Scientist: The target is an NlpC/P60 domain-containing protein from Sphingomonadaceae: MTRGERVAAAAMGVVGAPFRLHGRDPASGLDCVGVVALALRAGGHEGPVPGGYALRCGSATAYRKCWGGLAAADGALPGDVLLCRVGPGQLHLGVRTALGLVHADAGLRRVVERPGALPWPLVAAWRLGDS

The starting nanobody is: QVKLEESGGGLVQAGGSLRLSCAASGSTSRIVLMGWFRQAPGKEREFVADISVAIGNTYYADSVKGRFTIYRDNYKNTVYLQMNSLKPEDTAVYYCNALIGGTLEKYWGQGTQVTVSS

Predicted complex (target, then binder):
């Protein structure tokens, strides 16, 4: 099982968790950063996550060290972290899965899987390296 | 540690054109999205357009579709907003915005004034 496959599996494991802004615990709730953070940790990532723990990376040099485990990606493989446009000037994070995407849906108040094509345009994606 | 410098604003008659530029400097390799917002007096800042640095796709507010075009010079980390068929309602301070991959921090320029007279 690749690191990306572990990330995707962990994201699937929290489908149905409640939505909670700034939530980091599936029992009490997760937001889009919380889903990504939990999923990346399952893939073995211990550094900052997109939209999350970055406040602690400080300078440009520290930024490179903290983010060196996440490479730019095309969003096509399970475990890719997806940044999408969900509206004018509005962005959202999710985790690519084999069937589609897992994300915390504020409207549905839950973490959901959306099978099929991405429902929003992709802005950028990242992937855990296997090394 | 991204610095954004806007230019190209000014006074123009209704129906005219302007091109805004936004040059990014500093740690620019991490920029994933660049775009434009605007703020008219007494109104909230509103989205105008953006372009993904990573993928190249663009997105426009409905109010500017067909009149404004955003594009990027990959060589110079510069984003342009071509504004055609300008209306008095387009009068605003236009702000460049860059989003940093990873951190998702937003950086803003100081703004450039666009004034469209009738």
């Amino acid at each position: 099982m690749t690191r990306g496959e572990r990330v995707a599996a962990a994201a699937m494991g929290v489908v149905g968790a409640p939505f909670r802004l700034h939530g980091r615990d599936p029992a009490s709730g997760l937001d889009c950063v919380g889903v990504v953070a939990l999923a990346l940790r399952a893939g073995g990532h211990e550094g900052p996550v997109p939209g999350g723990y970055a406040l602690r990376c400080g300078s440009a040099t520290a930024y490179r060290k903290c983010w060196g485990g996440l490479a730019a990606a095309d969003g096509a493989l399970p475990g890719d972290v997806l940044l999408c446009r969900v509206g004018p000037g509005q962005l959202h994070l999710g985790v690519r899965t084999a069937l589609g995407l897992v994300h915390a849906d504020a409207g549905l108040r839950r973490v959901v899987e959306r099978p099929g094509a991405l429902p929003w345009p992709l802005v950028a994606a990242w992937r855990l390296g296997d090394s | 540690q991204v610095k954004l410098e806007e230019s190209g604003g000014g006074l123009v008659q209704a129906g005219g054109s302007l091109r805004l530029s936004c040059a990014a400097s500093g740690s620019t390799s991490r920029i994933v999205l660049m775009g434009w917002f605007r703020q008219a007096p007494g109104k909230e800042r509103e989205f105008v357009a953006d372009i993904s640095v990573a993928i190249g796709n663009t997105y426009y507010a409905d109010s500017v579709k067909g009149r404004f075009t955003i594009y990027r010079d990959n060589y110079k980390n510069t984003v342009y907003l071509q504004m055609n068929s300008l209306k008095p309602e387009d009068t605003a301070v236009y702000y460049c915005n860059a989003l940093i991959g990873g951190t998702l921090e937003k950086y803003w320029g100081q703004g450039t004034q666009v004034t469209v007279s009738s």

Where do they meet?

Colleague: Structures and binding outcomes here are all predictions, with no measurements behind them. Numbering is sequential along each chain, not by an antibody scheme. CDR3 lies against the target's Pro50, Gly51, Tyr63, Trp67 and Leu83. CDR2 and nearby framework meet target Arg85, the Gly87 to Gly89 turn, Leu122 and Val123. CDR1 reaches target Tyr63, Leu91, Val123 and Ala124. Mutated residues are always the binder's, and their partners the target's.

Scientist: Round one makes N57T, G101S and L104D. Asn57 hydrogen-bonds to Arg85 and Leu122's backbone, Gly101's backbone bonds to Tyr63, and Leu104 contacts Pro50, Gly51, Leu83 and Leu93. Is this variant a stronger binder?

Colleague: No, it's predicted to be far weaker, with no reliable placement. A carboxylate among leucines is a plausible culprit, since burying charge is costly, though Thr57 may also forfeit hydrogen bonds.

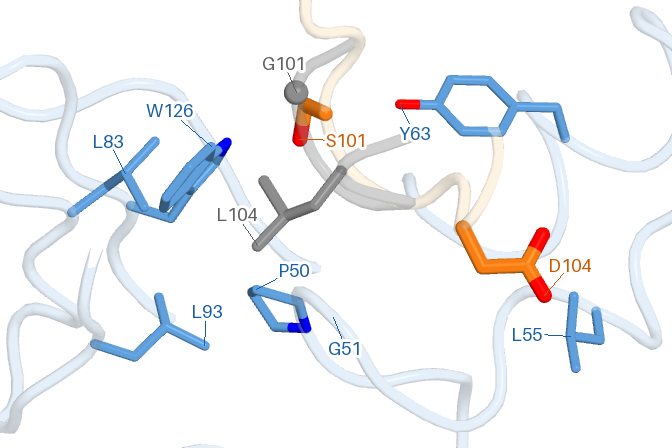
L104D and G101S on the earlier pose near target Tyr63, Leu83 and Leu93, with old side chains gray, new ones orange and target residues blue. These views use one predicted model apiece and draw its polar contacts as dashes; the text follows the consensus of the predictions, so the two can differ.

Scientist: Back on the starting design, Leu33 touches Leu91 and Val123, while Ile51 grazes Arg85. Evaluate L33V with I51S: better, worse or equivalent?

Colleague: Much worse in the model, which finds no dependable pose. Valine shortens a hydrophobic contact, and position 51 usually faces a nanobody's core, so serine might undermine CDR2.

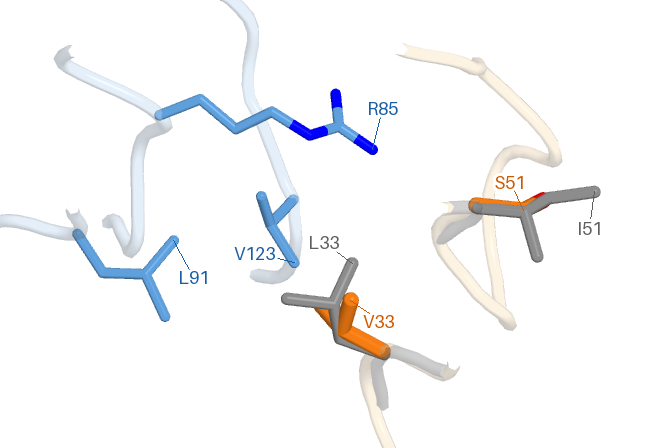
L33V and I51S on the earlier pose, beside target Arg85, Leu91 and Val123.

Scientist: Next, I51T and S52T. Ile51 skims Arg85, and Ser52 rests against Val123, hydrogen-bonding to its backbone. Does the modelled complex tighten or loosen?

Colleague: It loosens greatly, and the docking is uncertain. Threonine keeps a hydroxyl at 52, but its methyl could disturb that bond, or a polar residue at 51 could unsettle the loop.

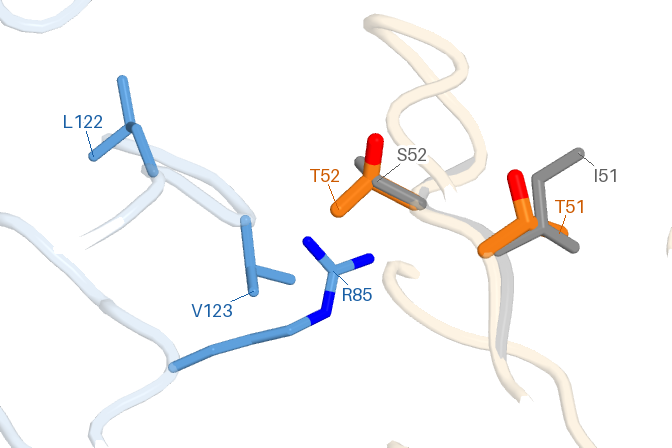
S52T and I51T on the earlier pose, near target Arg85, Leu122 and Val123.

Scientist: Suppose someone swapped in R30P and G102I. Arg30 leans on Tyr63, and Gly102 shares a backbone hydrogen bond with Gly51. Would that be an upgrade?

Colleague: Yes, a predicted upgrade, and both mutations enter the running best. Pro30 makes no lasting contact, but Ile102 nestles among Pro48, Val49, Pro50, Trp67 and Leu70. Binder Leu104 gains Trp126, while binder Val32 loses Ala124. Covering a hydrophobic patch that glycine couldn't fill is the likeliest benefit, though the mutations aren't separated.

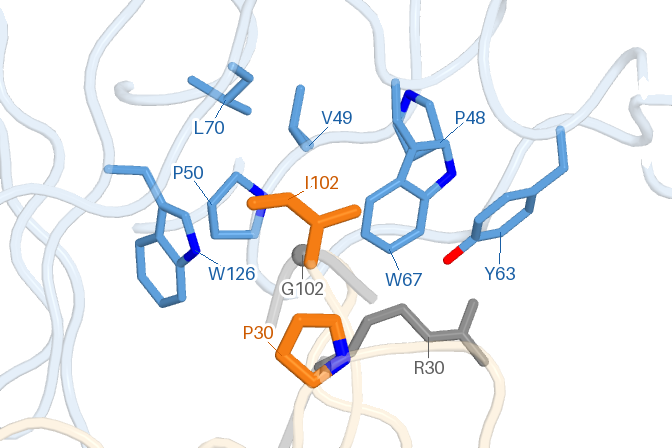
G102I and R30P, with target Pro48, Val49, Pro50, Tyr63, Trp67 and Leu70.

Scientist: Now S52L, Y59M and T103I. Ser52 bonds to Val123, Tyr59 covers Arg85, Gly87 and Pro88, and Thr103 touches Gly52 and Ala54 while bonding to Gly51 through its backbone. A stronger binder?

Colleague: No, far weaker by prediction, with no credible pose. Two hydrogen-bonding small side chains become greasy and a flat ring becomes flexible, so several losses could be adding up.

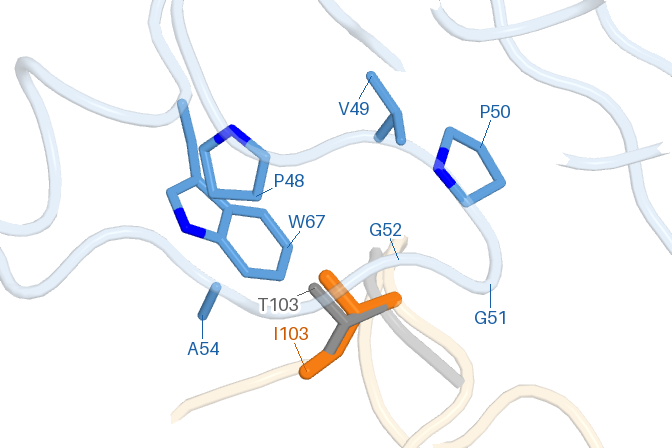
T103I on the earlier pose, near target Gly51, Gly52, Ala54 and Trp67.

Scientist: Evaluate Y59I, L99V and I102L. Tyr59 lies across Arg85, Gly87 and Pro88, Leu99 brushes Leu91, and Ile102 fills the patch by Pro50 and Trp67.

Colleague: A worse binder in the model, and the pose shifts. Ile59 keeps Arg85 and Pro88 but misses Gly87. Val99 meets Leu91, and Leu102 keeps Pro50 and Trp67 while moving toward Val81, Leu93 and Trp126. Binder Ser52 and Asn57 lose their bonds to the target's backbone, which may outweigh the new contacts.

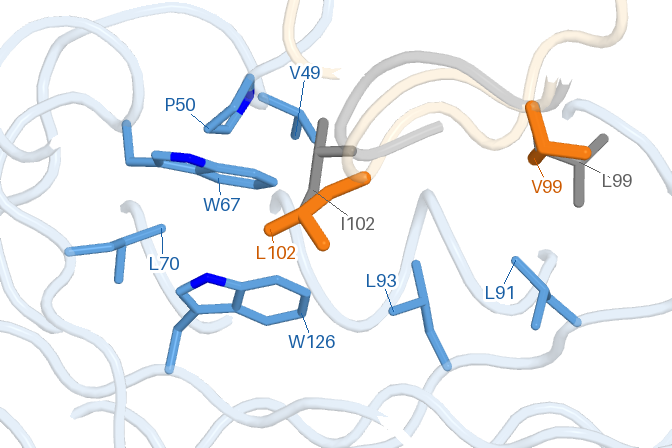
I102L and L99V, with the old binder laid onto the new pose, near target Pro50, Trp67, Leu91 and Trp126.

Scientist: Ala54 only grazes Val123, and Gly101 now has no consistent partner. Do A54N and G101D tighten or loosen the complex?

Colleague: Neither; the modelled binding is about unchanged, so the running best stays. Asn54 skims Ala72, and Asp101 hydrogen-bonds to Tyr63 and touches Trp67. But binder Asn57 loses a bond to Arg85 and binder Leu104 trades partners, so gains and losses may cancel.

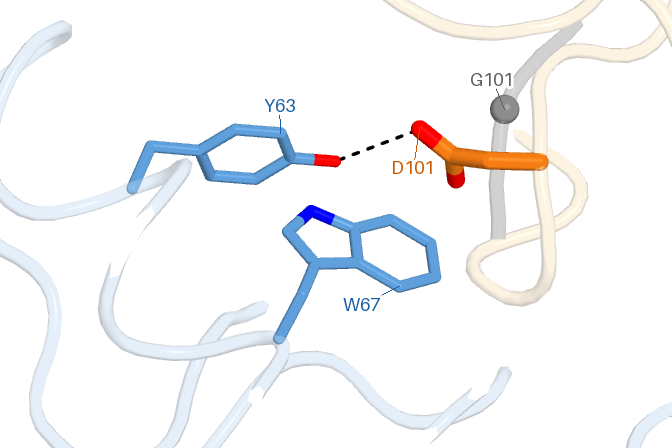
G101D beside target Tyr63 and Trp67.

Scientist: Suppose we take G101N and L104P. Gly101 is unengaged, while Leu104 contacts Pro50, Leu83 and Trp126. An upgrade?

Colleague: No, a large predicted downgrade. Asn101 only brushes Tyr63, Trp67 and Trp126. Pro104 touches the target's Val33 in place of leucine's partners. Proline has less reach and constrains the backbone, which probably spoils CDR3's fit.

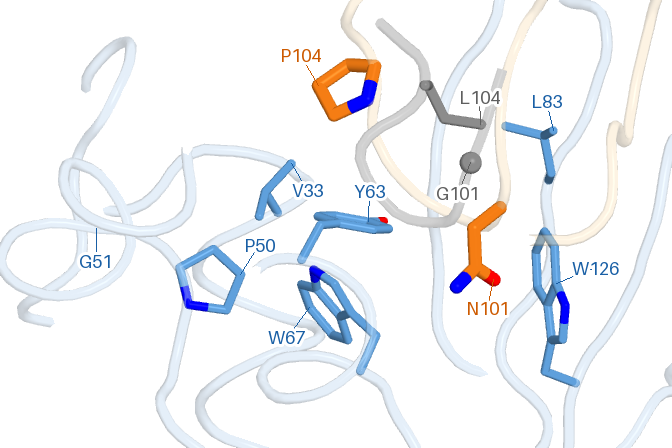
L104P and G101N, with target Val33, Pro50, Tyr63, Trp67, Leu83 and Trp126.

Scientist: Then L33Y and L104G. Leu33 touches Leu91, and Leu104 again has Pro50, Leu83 and Trp126. Is that a stronger binder?

Colleague: No, it's predicted to be much weaker and can't be placed reliably. Glycine removes the hydrophobic side chain altogether, and tyrosine may crowd position 33.

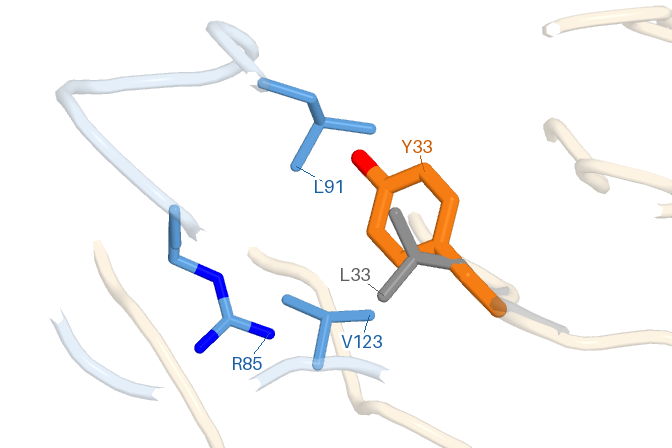
L33Y on the earlier pose, near target Arg85, Leu91 and Val123.

Scientist: Evaluate P30R, S52F and I102G. Pro30 has no stable partner, Ser52 bonds to Val123, and Ile102 sits against Trp67 and Leu70.

Colleague: Far worse in the model, and docked differently. Arg30 finds no regular partner, Phe52 lands on Ala10, Gly13, Val14 and Leu38, and Gly102 makes a backbone bond with Arg24. Perhaps the ring is too big for the original site just as CDR3 loses its grip.

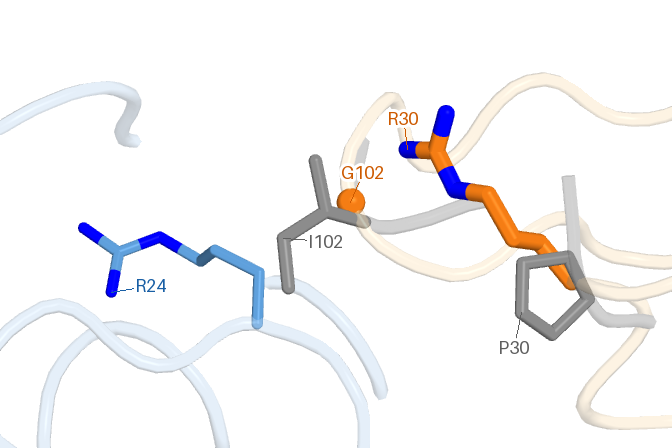
I102G and P30R, with the old binder laid onto the new pose, and target Arg24.

Scientist: What about S52N with I102G, replacing the same Val123 partner and the same isoleucine by Trp67? Tighter or looser?

Colleague: The predicted complex is far looser, without a trustworthy pose. Glycine gives up the hydrophobic patch, but the starting design docked with Gly102, so asparagine may share the blame.

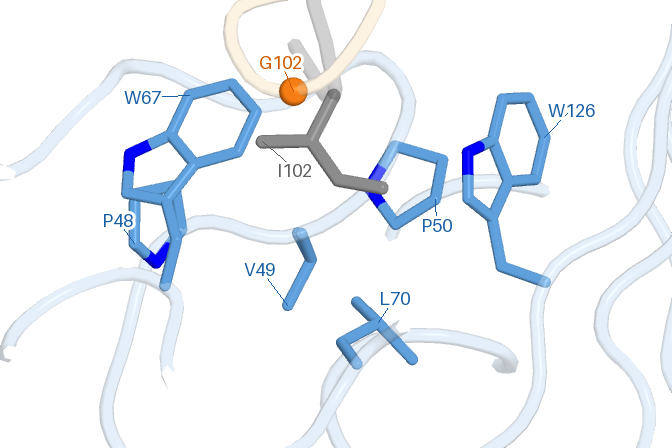
I102G on the earlier pose, by target Pro50, Trp67, Leu70 and Trp126.

Scientist: Suppose someone swapped in S52V, N57M and I102L. Ser52 bonds to Val123, Asn57 to Arg85 and Leu122, and Ile102 covers the Trp67 patch. An upgrade?

Colleague: No, a steep predicted downgrade, with no convincing docking. Neither new CDR2 side chain can replace the old hydrogen bonds, and losing them together could be too much.

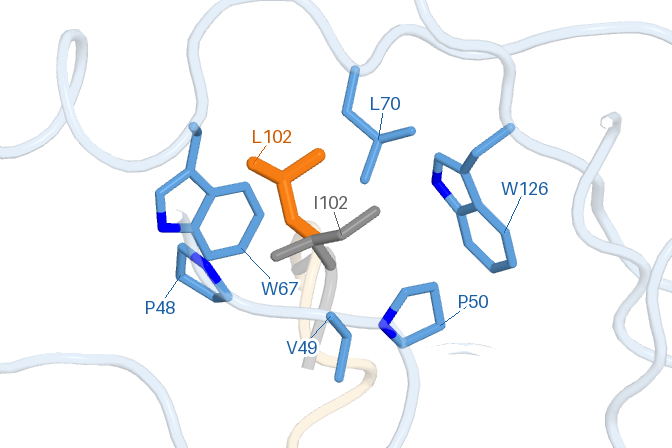
I102L on the earlier pose, among target Pro50, Trp67, Leu70 and Trp126.

Scientist: Next come T28V, P30R and S52I. Thr28 and Pro30 lack persistent contacts, and Ser52 has its bond to Val123. A stronger binder?

Colleague: Yes, predicted stronger, and all three join the running best. Val28 stays unengaged, Arg30 returns to Tyr63, and Ile52 spans Arg85 and Val123. Binder Val32 gains Val123 and Ala124, and Asn57 gains Pro121, though Ile55 and Leu33 lose contacts. Isoleucine may fit well enough to repay the lost hydrogen bond. No mutation is isolated, and leucine and valine at 52 appeared in much weaker combinations, so greasiness alone guarantees nothing.

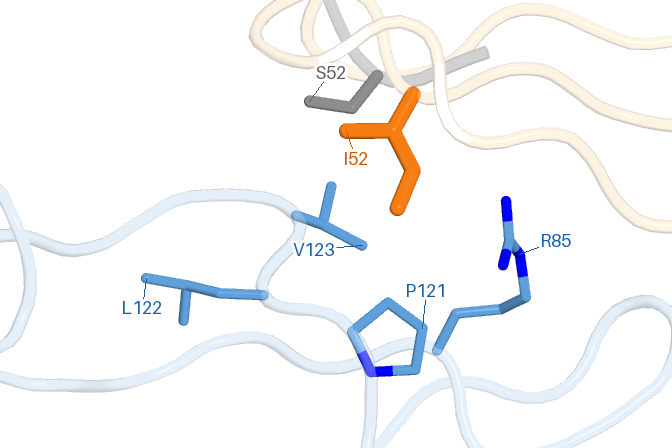
S52I with target Arg85, Pro121, Leu122 and Val123.

Scientist: On that design, Leu33 lightly touches Leu91 and Val123, and Asp50 forms a salt bridge with Arg85. Evaluate L33V with D50E.

Colleague: A much worse binder by prediction. Val33 touches the same residues lightly, and Glu50 keeps the bridge while adding Pro88 and a bond to Gly89's backbone. Binder Val32 loses Ala124, Phe47 loses Gly89 and Ile52 loses Arg85. The longer acid might displace its neighbours, but the contacts don't explain so large a drop.

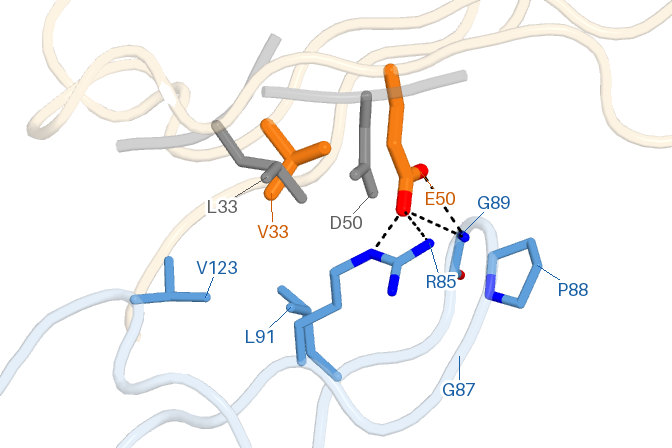
D50E and L33V, with target Arg85, Pro88, Gly89, Leu91 and Val123.

Scientist: Arg30 rests on Tyr63, and Asp50 pairs with Arg85. Do R30Y and D50F tighten or loosen the modelled complex?

Colleague: They loosen it greatly, leaving no reliable pose. Position 30 has already accepted proline, so I suspect Phe50, which replaces Arg85's counter-charge with bulk.

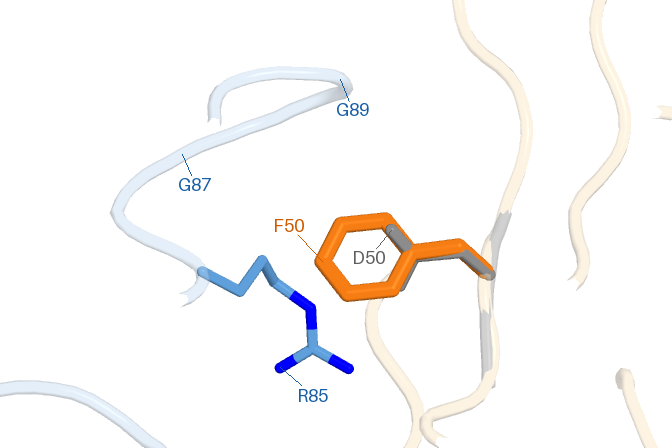
D50F on the earlier pose, near target Arg85, Gly87 and Gly89.

Scientist: Suppose we make V32F, I51D and T103M. Val32 contacts Val123 and Ala124, Ile51 skims Arg85, and Thr103 touches Trp67 with its backbone bonded to Gly51. An upgrade?

Colleague: No, a major predicted downgrade, with the placement unresolved. Aspartate probably puts charge into the nanobody's core, and the other side chains may be too large.

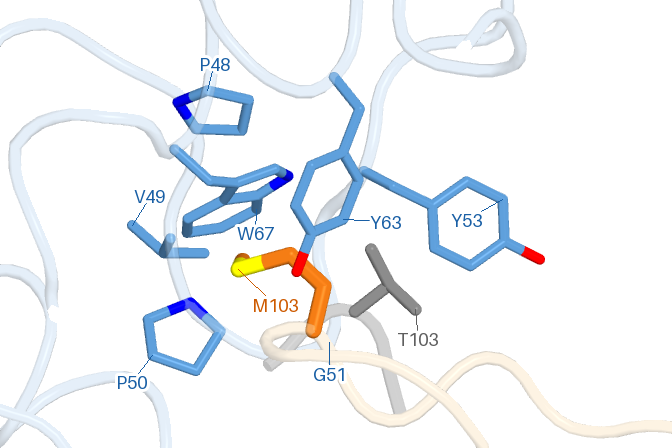
T103M on the earlier pose, near target Gly51, Tyr53, Tyr63 and Trp67.

Scientist: Now I51Y, N57R and T103K. Ile51 grazes Arg85, Asn57 bonds to it and touches Pro121, and Thr103 adjoins Gly51 and Trp67. A stronger binder?

Colleague: No, far weaker in the model, which settles on no pose. Arg57 would put positive charge beside Arg85, though Tyr51 and Lys103 could also fit badly.

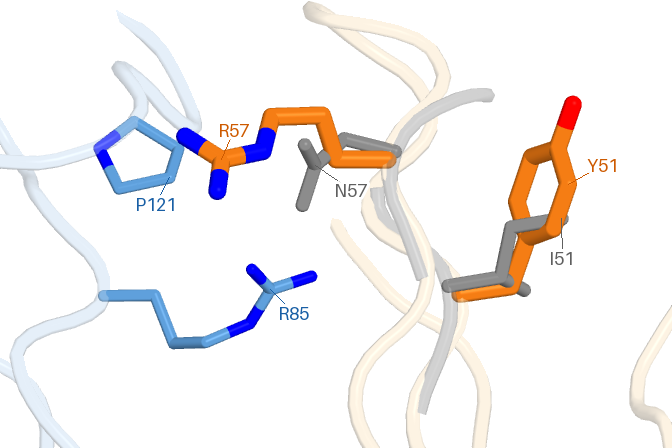
N57R and I51Y on the earlier pose, beside target Arg85 and Pro121.

Scientist: Evaluate I52M, N57R and L104F. Ile52 contacts Arg85 and Val123, Asn57 bonds to Arg85, and Leu104 meets Gly51 and Leu83.

Colleague: Much worse by prediction, again without a dependable pose. Charge repulsion at 57 is a recurring suspect, and phenylalanine may overfill leucine's space.

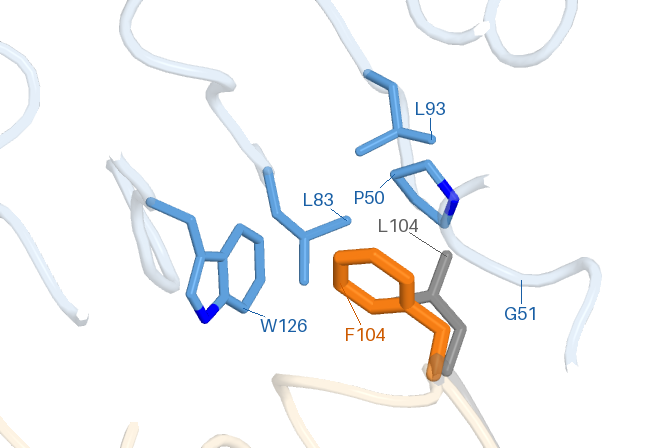
L104F on the earlier pose, among target Pro50, Gly51, Leu83, Leu93 and Trp126.

Scientist: Which design comes out best overall?

Colleague: The one from round thirteen: QVKLEESGGGLVQAGGSLRLSCAASGSVSRIVLMGWFRQAPGKEREFVADIIVAIGNTYYADSVKGRFTIYRDNYKNTVYLQMNSLKPEDTAVYYCNALIGITLEKYWGQGTQVTVSS

It carries T28V, S52I and G102I, with Arg30 restored. It is predicted to bind far better than the start, with moderate confidence in the interface.

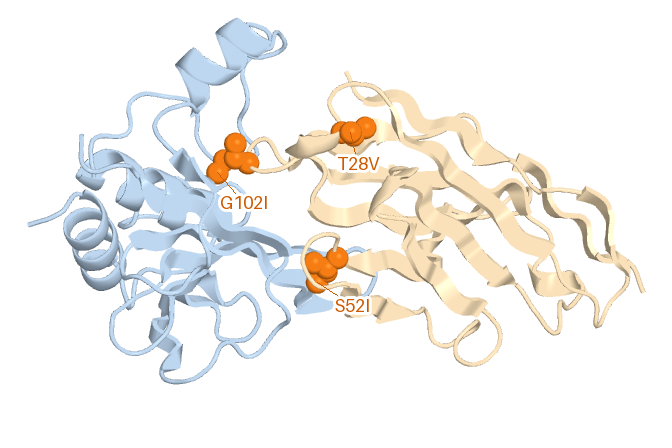
The whole final complex, target pale blue and binder pale orange, with side chains that differ from the start as orange spheres.

Scientist: So what does this target want?

Colleague: The predictions favor hydrophobic CDR3 side chains: Ile102 against the target's Pro50, Trp67, Leu70 and Trp126, and Leu104 against Leu83, with the binder's backbone at 102 and 103 bonded to target Gly51. Around target Arg85, they favor a short acid at 50, asparagine's hydrogen bonds at 57, and isoleucine at 52 reaching to target Val123. Binder Phe47 and Tyr59 cover the turn around target Pro88, while Val32 and Arg30 meet target Ala124 and Tyr63.

They argue against charging, shrinking or enlarging Leu104, putting positive charge beside Arg85, and replacing Ile51, Leu33 or Thr103. Binder positions 30, 54 and 101 look more forgiving. Since mutations always came in groups, each single-position preference remains an inference.